The target was a glycosyltransferase from Streptomyces samsunensis, possibly a single domain of the enzyme.

Target sequence: MGVLELIAAARAWHRHVEVALAPPGPDDLRGGRALRQQCQILADRAPNITLAQVPGWAEVAGWLADAAAVIIPCRRPASSMTALEALSQGTPVIAYNTGILSDLLLPLQHGSRRLLADVMHGPNALLFLTDGLLADLASYRAACQAAYWRVQDLRPARVAQLFCSALP

Starting minibinder sequence: MRRTPEESRRFVEEARERLSKGALAWRREWERVRERFSGRGGLLEEFNAYRDALGVPSPEDSSDEFEFIKLPASDAAR

In silico complex, binder last:
């Protein structure tokens, strides 16, 4: 639901975007094939929207490092992995102000730097925040630095080191 | 003002200057830690409890599904 609404809004946006979708499971229990078909129909009618050939998890970090920003339009997010990967490469993430992504991103908001959109304002709010993020180099640089450093103390190796030090 | 794709990429590159290039993917670090702790009964579960108490996210707390939009660097400053 959220990604389709964001694509529909992005058709009128001035920027080119790549839509990333998880491949469907073997039995397609979550309707991934139907979702991909719907996204493709919208993208076929809009020259600024491309369905991405998403690389496997071994290559996805580099692919996200080439992103200026990642927009996650889930209203009830159950996953933070895409956000963690993007942040780990210094790529800012924009999302709704709900759930697990709100907790991750809230510390990155400072002054006029806004990354969390009101879920009640819909997908245009996500696009608006993205435009604001990219308005000037100094603000964007600060956002990239904040993203990178947000997750350094959360990295698995760092947490594992602390865990081992706390063992009796 | 609109910038060329190359100017947009430079905008992104300049913003991330001095950040570690080729940073190890967060998931690869997780897989290494998981492997390290998986050889002993319950150790990974203890690690996950420790991590949860610190409020640190885990890929095991999420599904393998994702739906998002990537804004390419070529369009950052346009």

All structures and effects here were computed, with each outcome decided by the score of a predicted interface and none by experiment.

The first step was Ile69Val, in the binder's strand. Ile69 lay against Leu6, Val17 and Ile71 of the target and formed a backbone hydrogen bond with Ile71. The variant ranked about level with the starting design, which remained the baseline. Valine, one carbon shorter, lost the packing against target Ile71 but kept the other contacts. It probably sufficed because it is also hydrophobic and branched in a way that suits a strand.

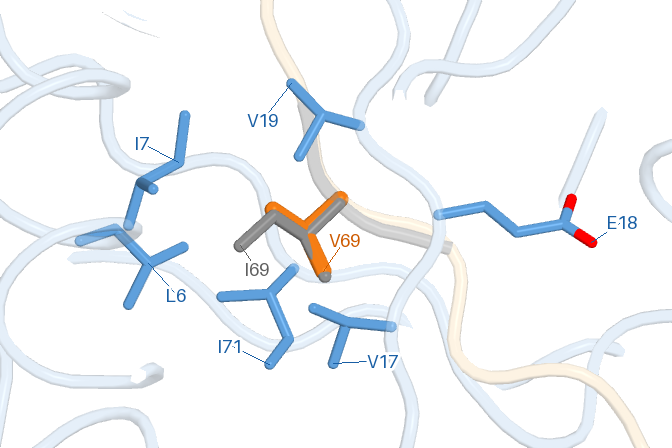
Ile69Val near target Leu6, Val17 and Ile71, with the old side chain in gray, the new one in orange and target residues in blue. Here and below, any dashes link polar atoms that lie close in one sampled model; the discussion ignores those that don't recur across predictions.

Step 2 combined Tyr50Phe, in the binder's third helix, with Ser62Val, in the following loop. Tyr50 rested on target Val159, Leu162 and Phe163, while Ser62 only grazed target Ser79, Ser80 and Met81. The score was essentially unchanged, and neither replacement was kept. Phe50 met the same nonpolar residues, suggesting that the ring mattered more than its hydroxyl. Val62 found no lasting partner.

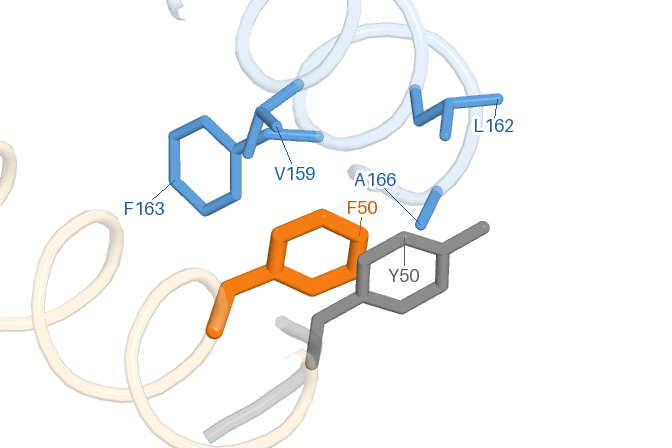
Tyr50Phe beside target Val159, Leu162, Phe163 and Ala166.

Step 3 introduced Arg2Phe near the binder's N terminus, where arginine had no persistent contact with the target. This design ranked much like the baseline and was not adopted. Phenylalanine was equally unengaged, so exchanging a charge for a ring apparently offered the interface little.

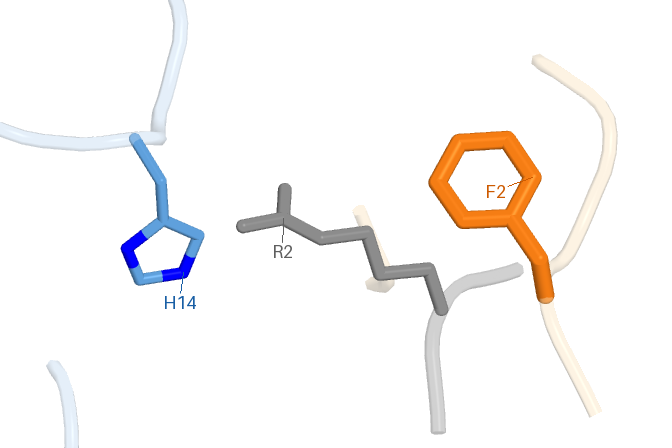
Arg2Phe shown with target His14.

Lys70Pro, in the binder's strand, was step 4. Lys70 made backbone hydrogen bonding and a salt bridge with target Glu18, packed against Glu18, Trp63 and Ala67, and hydrogen-bonded to the Trp63 backbone. No clear difference in rank emerged, and lysine stayed. Proline, which has neither a charge nor a backbone NH, retained only the packing on target Trp63. The contacts did not explain why so much could be lost at so little cost.

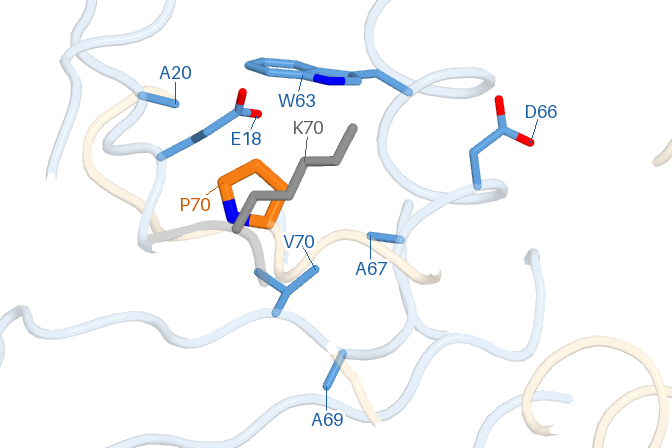
Lys70Pro with target Glu18, Trp63 and Ala67.

Step 5 paired Ala15Ser in the binder's first helix with Trp30Val in its second. Ala15 sat against target Tyr140 and Arg141, and Trp30 against target Pro156. The pair scored on a par with the baseline and was set aside. Ser15 kept alanine's partners, added target Cys144 and formed a hydrogen bond from its backbone to target Gln145, whereas the small Val30 hardly reached Pro156. Both changes may have been harmless, or a gain may have offset a loss.

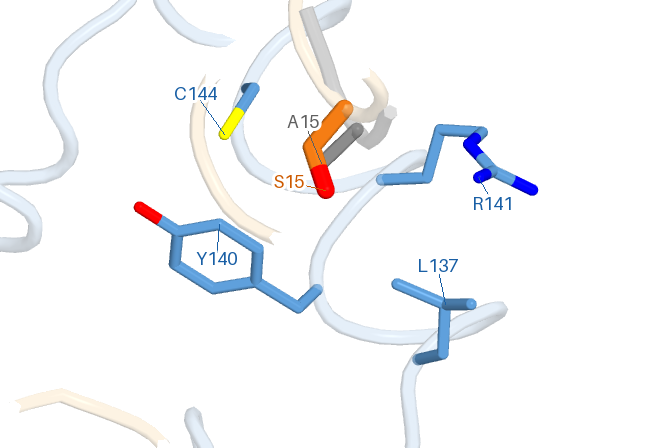
Ala15Ser among target Leu137, Tyr140, Arg141 and Cys144.

Step 6 made the replacement Gly22Arg at the end of the binder's first helix, where glycine had no stable target contact. The variant was predicted to bind more tightly and became the baseline. Arg22 packed against target Tyr148 and hydrogen-bonded to it through its own backbone. Elsewhere, binder Trp30 and Glu60 gained contact with target Trp57. A long side chain able to lie along an aromatic ring plausibly used surface that glycine had left bare, and arginine also favors a helix more than glycine does.

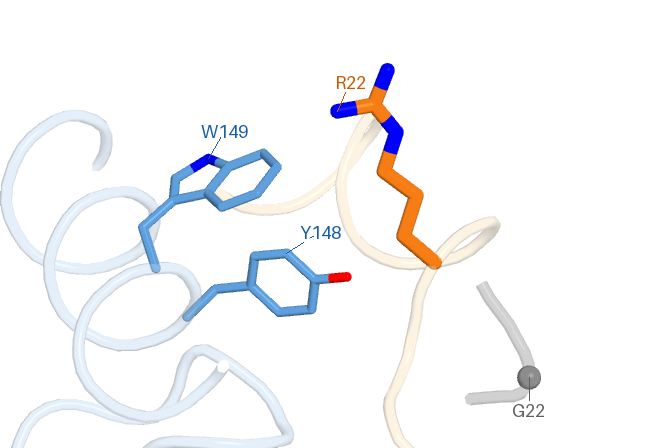
Gly22Arg near target Tyr148 and Trp149, with the old binder superimposed on the new pose.

In step 7, Pro59Lys in the binder's long loop accompanied Phe68Leu in its strand. Pro59 touched target Trp57 and Met81. Phe68 paired with the backbone of target Ala20 and nestled among Ala20, Trp63, Leu64, Val70, Ile72 and Thr82. The result was inferior by the score, and both replacements were dropped. Lys59 merely brushed target Ser79 and Met81, while Leu68 kept the backbone pairing but no longer reached target Leu64, Ile72 or Thr82. An underfilled hydrophobic pocket or a more flexible loop could each have been responsible.

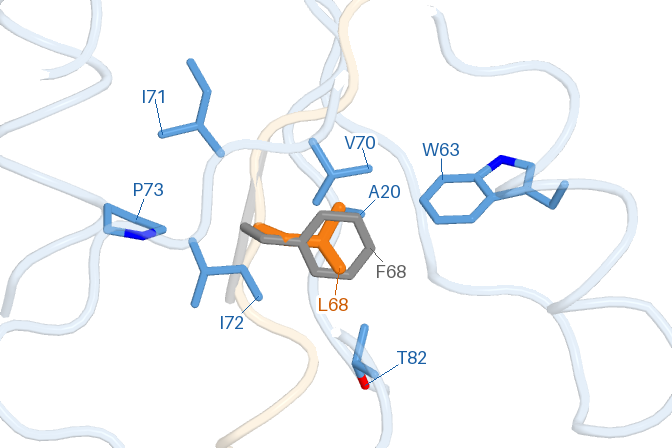
Phe68Leu amid target Ala20, Trp63, Val70, Ile72 and Thr82.

Step 8 brought Leu19Trp and Arg22Phe into the binder's first helix. Leu19 contacted target Cys144, Gln145 and Tyr148, and Arg22 shared the Tyr148 ring. The design ranked far worse, so the baseline stood. The binder shifted on the target: Trp19 now met Ala61, Glu85 and Ser88, and Phe22 met Val151. Binder Phe11, Val12 and Ala15 also lost some of their packing. The two rings perhaps could not fit the original arrangement, although their separate effects were unresolved.

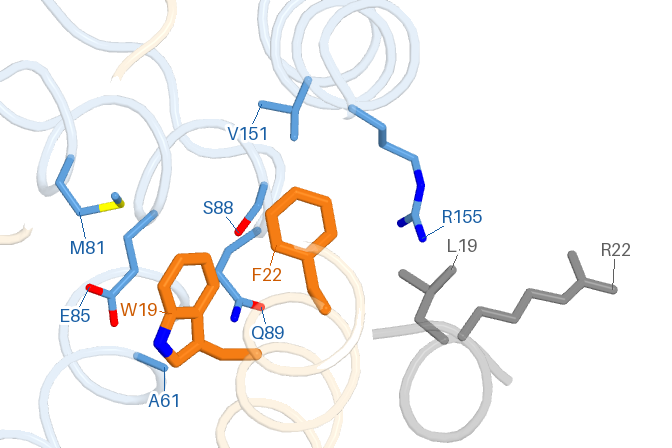
Leu19Trp and Arg22Phe with target Ala61, Glu85, Ser88 and Val151, the old binder overlaid on the new pose.

Step 9 altered the same helix with Arg16Lys and Leu19Val. Arg16 hydrogen-bonded to target Thr91, Tyr140 and the backbones of Ala65, Ala67, Ala68 and Gly90, and packed on Gly90, Thr91 and Cys144. Leu19 again lay on target Cys144, Gln145 and Tyr148. This combination was superior by the score and was carried forward as the baseline. Lys16 preserved the bonds to target Ala65, Ala67 and Thr91 and the packing on Thr91 and Cys144, while Val19 still touched Gln145 and Tyr148. Binder Arg3 gained a hydrogen bond to the backbone of target Leu134, although it also approached the like charge of target Arg15. Smaller side chains may have let the helix settle more comfortably despite fewer local contacts, but neither replacement could be credited alone.

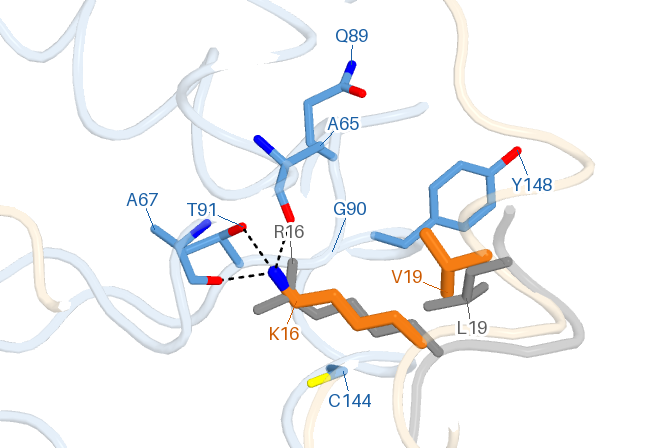
Arg16Lys and Leu19Val near target Ala65, Ala67, Thr91, Cys144 and Tyr148.

Step 10 was Ala25Ser, in the loop between the binder's first two helices, where alanine lightly touched target Ala61 and Gln89. It ranked worse than the baseline and was discarded. Ser25 remained in only glancing contact with those residues and with target Glu85. The backbones of binder Trp26 and Arg27 gained hydrogen bonds to Glu85, while binder Arg3 lost its bond to target Leu134. A hydroxyl without a partner may have been a liability, but the contacts gave no clear explanation.

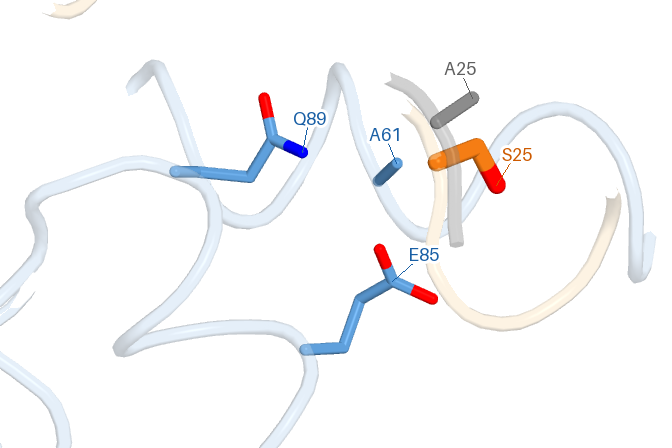
Ala25Ser next to target Ala61, Glu85 and Gln89.

Step 11 joined Ala25Ser to Glu46Arg in the binder's third helix. Ala25 again skirted target Ala61 and Gln89, and Glu46 leaned on target Phe163. Predicted binding was much weaker, and the baseline was retained. Ser25 stayed marginal and Arg46 still packed on Phe163. Because Ala25Ser alone had cost less, the charge reversal probably added to the penalty, for reasons the local contacts did not reveal.

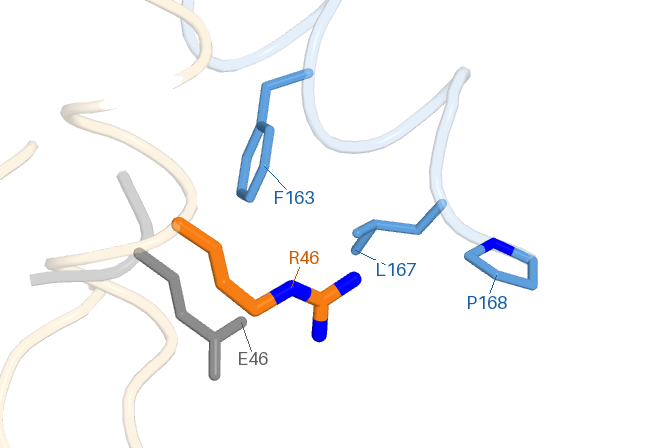
Glu46Arg beside target Phe163, Leu167 and Pro168.

In step 12, Ala77Ile enlarged a residue of the binder's C-terminal tail that touched target His14. The variant proved inferior by the score and was not kept. Ile77 lay on target Leu134 instead, and binder Phe11 and Arg3 both lost contact with that residue. The more hydrophobic tail may have competed for a patch that the binder already used.

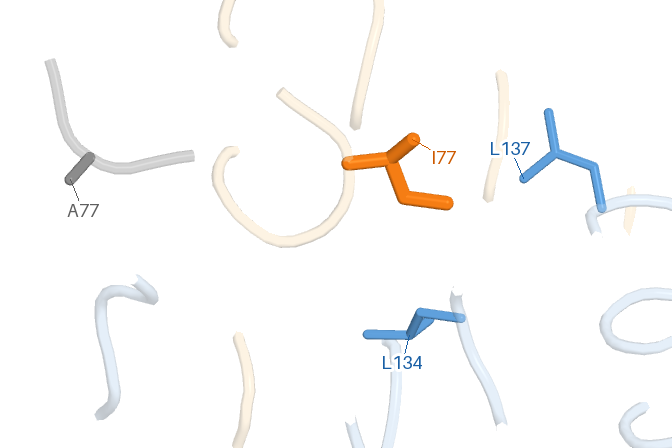
Ala77Ile with target Leu134 and Leu137, the old binder superimposed on the new pose.

Step 13 returned to the binder's first helix with Val19Tyr, where valine packed against target Gln145 and Tyr148. The design ranked far below the baseline, and valine remained. Tyr19 touched the same residues, but binder Arg22 lost its packing on Tyr148. Together with the tryptophan variant of step 8, this suggested that a large ring crowded a site better suited to a compact aliphatic side chain.

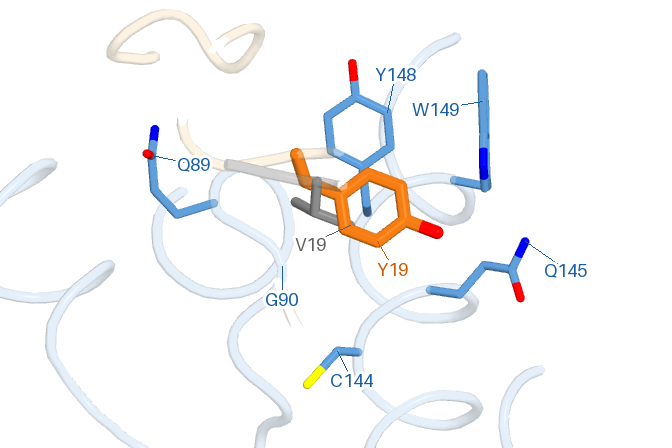
Val19Tyr near target Cys144, Gln145, Tyr148 and Trp149.

Phe66Asp, just before the binder's strand, was step 14. In the baseline, Phe66 rested against target Ile72, Pro77 and Ser79. The score hardly moved, and the replacement was not adopted. Asp66 touched target Cys74 and Pro77 and hydrogen-bonded to the backbone of target Ala78. A polar contact apparently compensated for the lost ring in this adaptable loop.

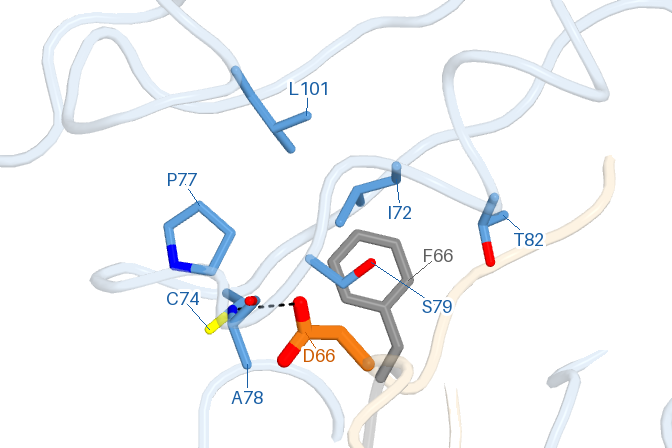
Phe66Asp with target Ile72, Cys74, Pro77, Ala78 and Ser79.

Step 15 shortened a residue of the binder's strand with Lys70Ala. Lys70 held its backbone pairing and salt bridge with target Glu18 and packed on target Trp63 and Ala67. The variant was predicted to bind far more weakly and was rejected. Ala70 kept the backbone pairing and the Trp63 contact, but lost the salt bridge and Ala67. Proline had shed these too without penalty on an earlier baseline, so their loss was not a sufficient explanation. Binder Arg3 and Phe11 also parted from target Leu134, hinting at a wider rearrangement.

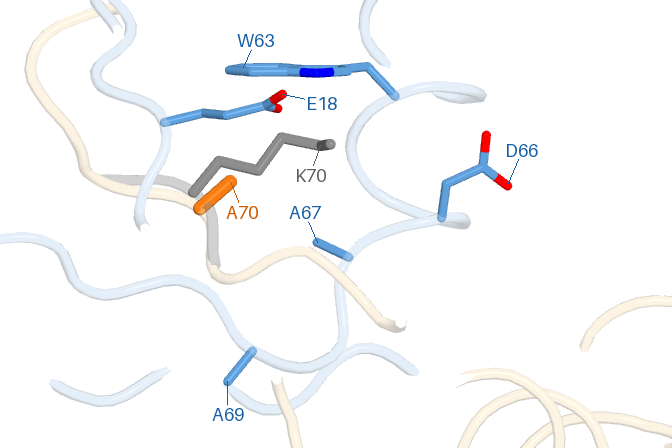
Lys70Ala with target Glu18, Trp63 and Ala67.

The best design overall carried Arg16Lys, Leu19Val and Gly22Arg. It ranked far better than the starting design, and its interface was predicted with confidence.

Final sequence: MRRTPEESRRFVEEAKERVSKRALAWRREWERVRERFSGRGGLLEEFNAYRDALGVPSPEDSSDEFEFIKLPASDAAR

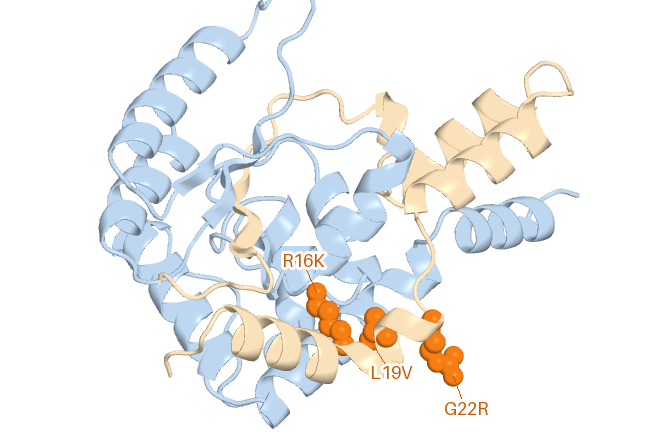
The whole final complex, with the target in pale blue, the binder in pale orange and side chains that differ from the start as orange spheres.

The predictions favored a first binder helix fitted closely to the target surface from Leu134 to Tyr148, with Phe11 on its nonpolar residues and a small side chain at position 15. Lysine at 16, bonding to target backbone and Thr91, was favored in combination with valine at 19, as was arginine at 22 against target Tyr148. In the binder's strand, the best model had backbone pairing, phenylalanine at 68 in the pocket by target Trp63, a branched hydrophobic residue at 69, and lysine at 70 opposite target Glu18.

The other binder helices supplied an aromatic ring at 50 against target Val159, Leu162 and Phe163. They also held contacts that were never varied: Trp26 near target Leu84 and Pro156, Phe37 and Phe47 on target Phe163, and salt bridges from Arg27 to target Glu85 and from Glu29 to target Arg155. Binder positions 2 and 66 tolerated very different chemistry. The predictions disfavored large aromatics at 19, serine at 25, alanine at 70, isoleucine at 77, Pro59Lys together with Phe68Leu, and probably a positive charge at 46.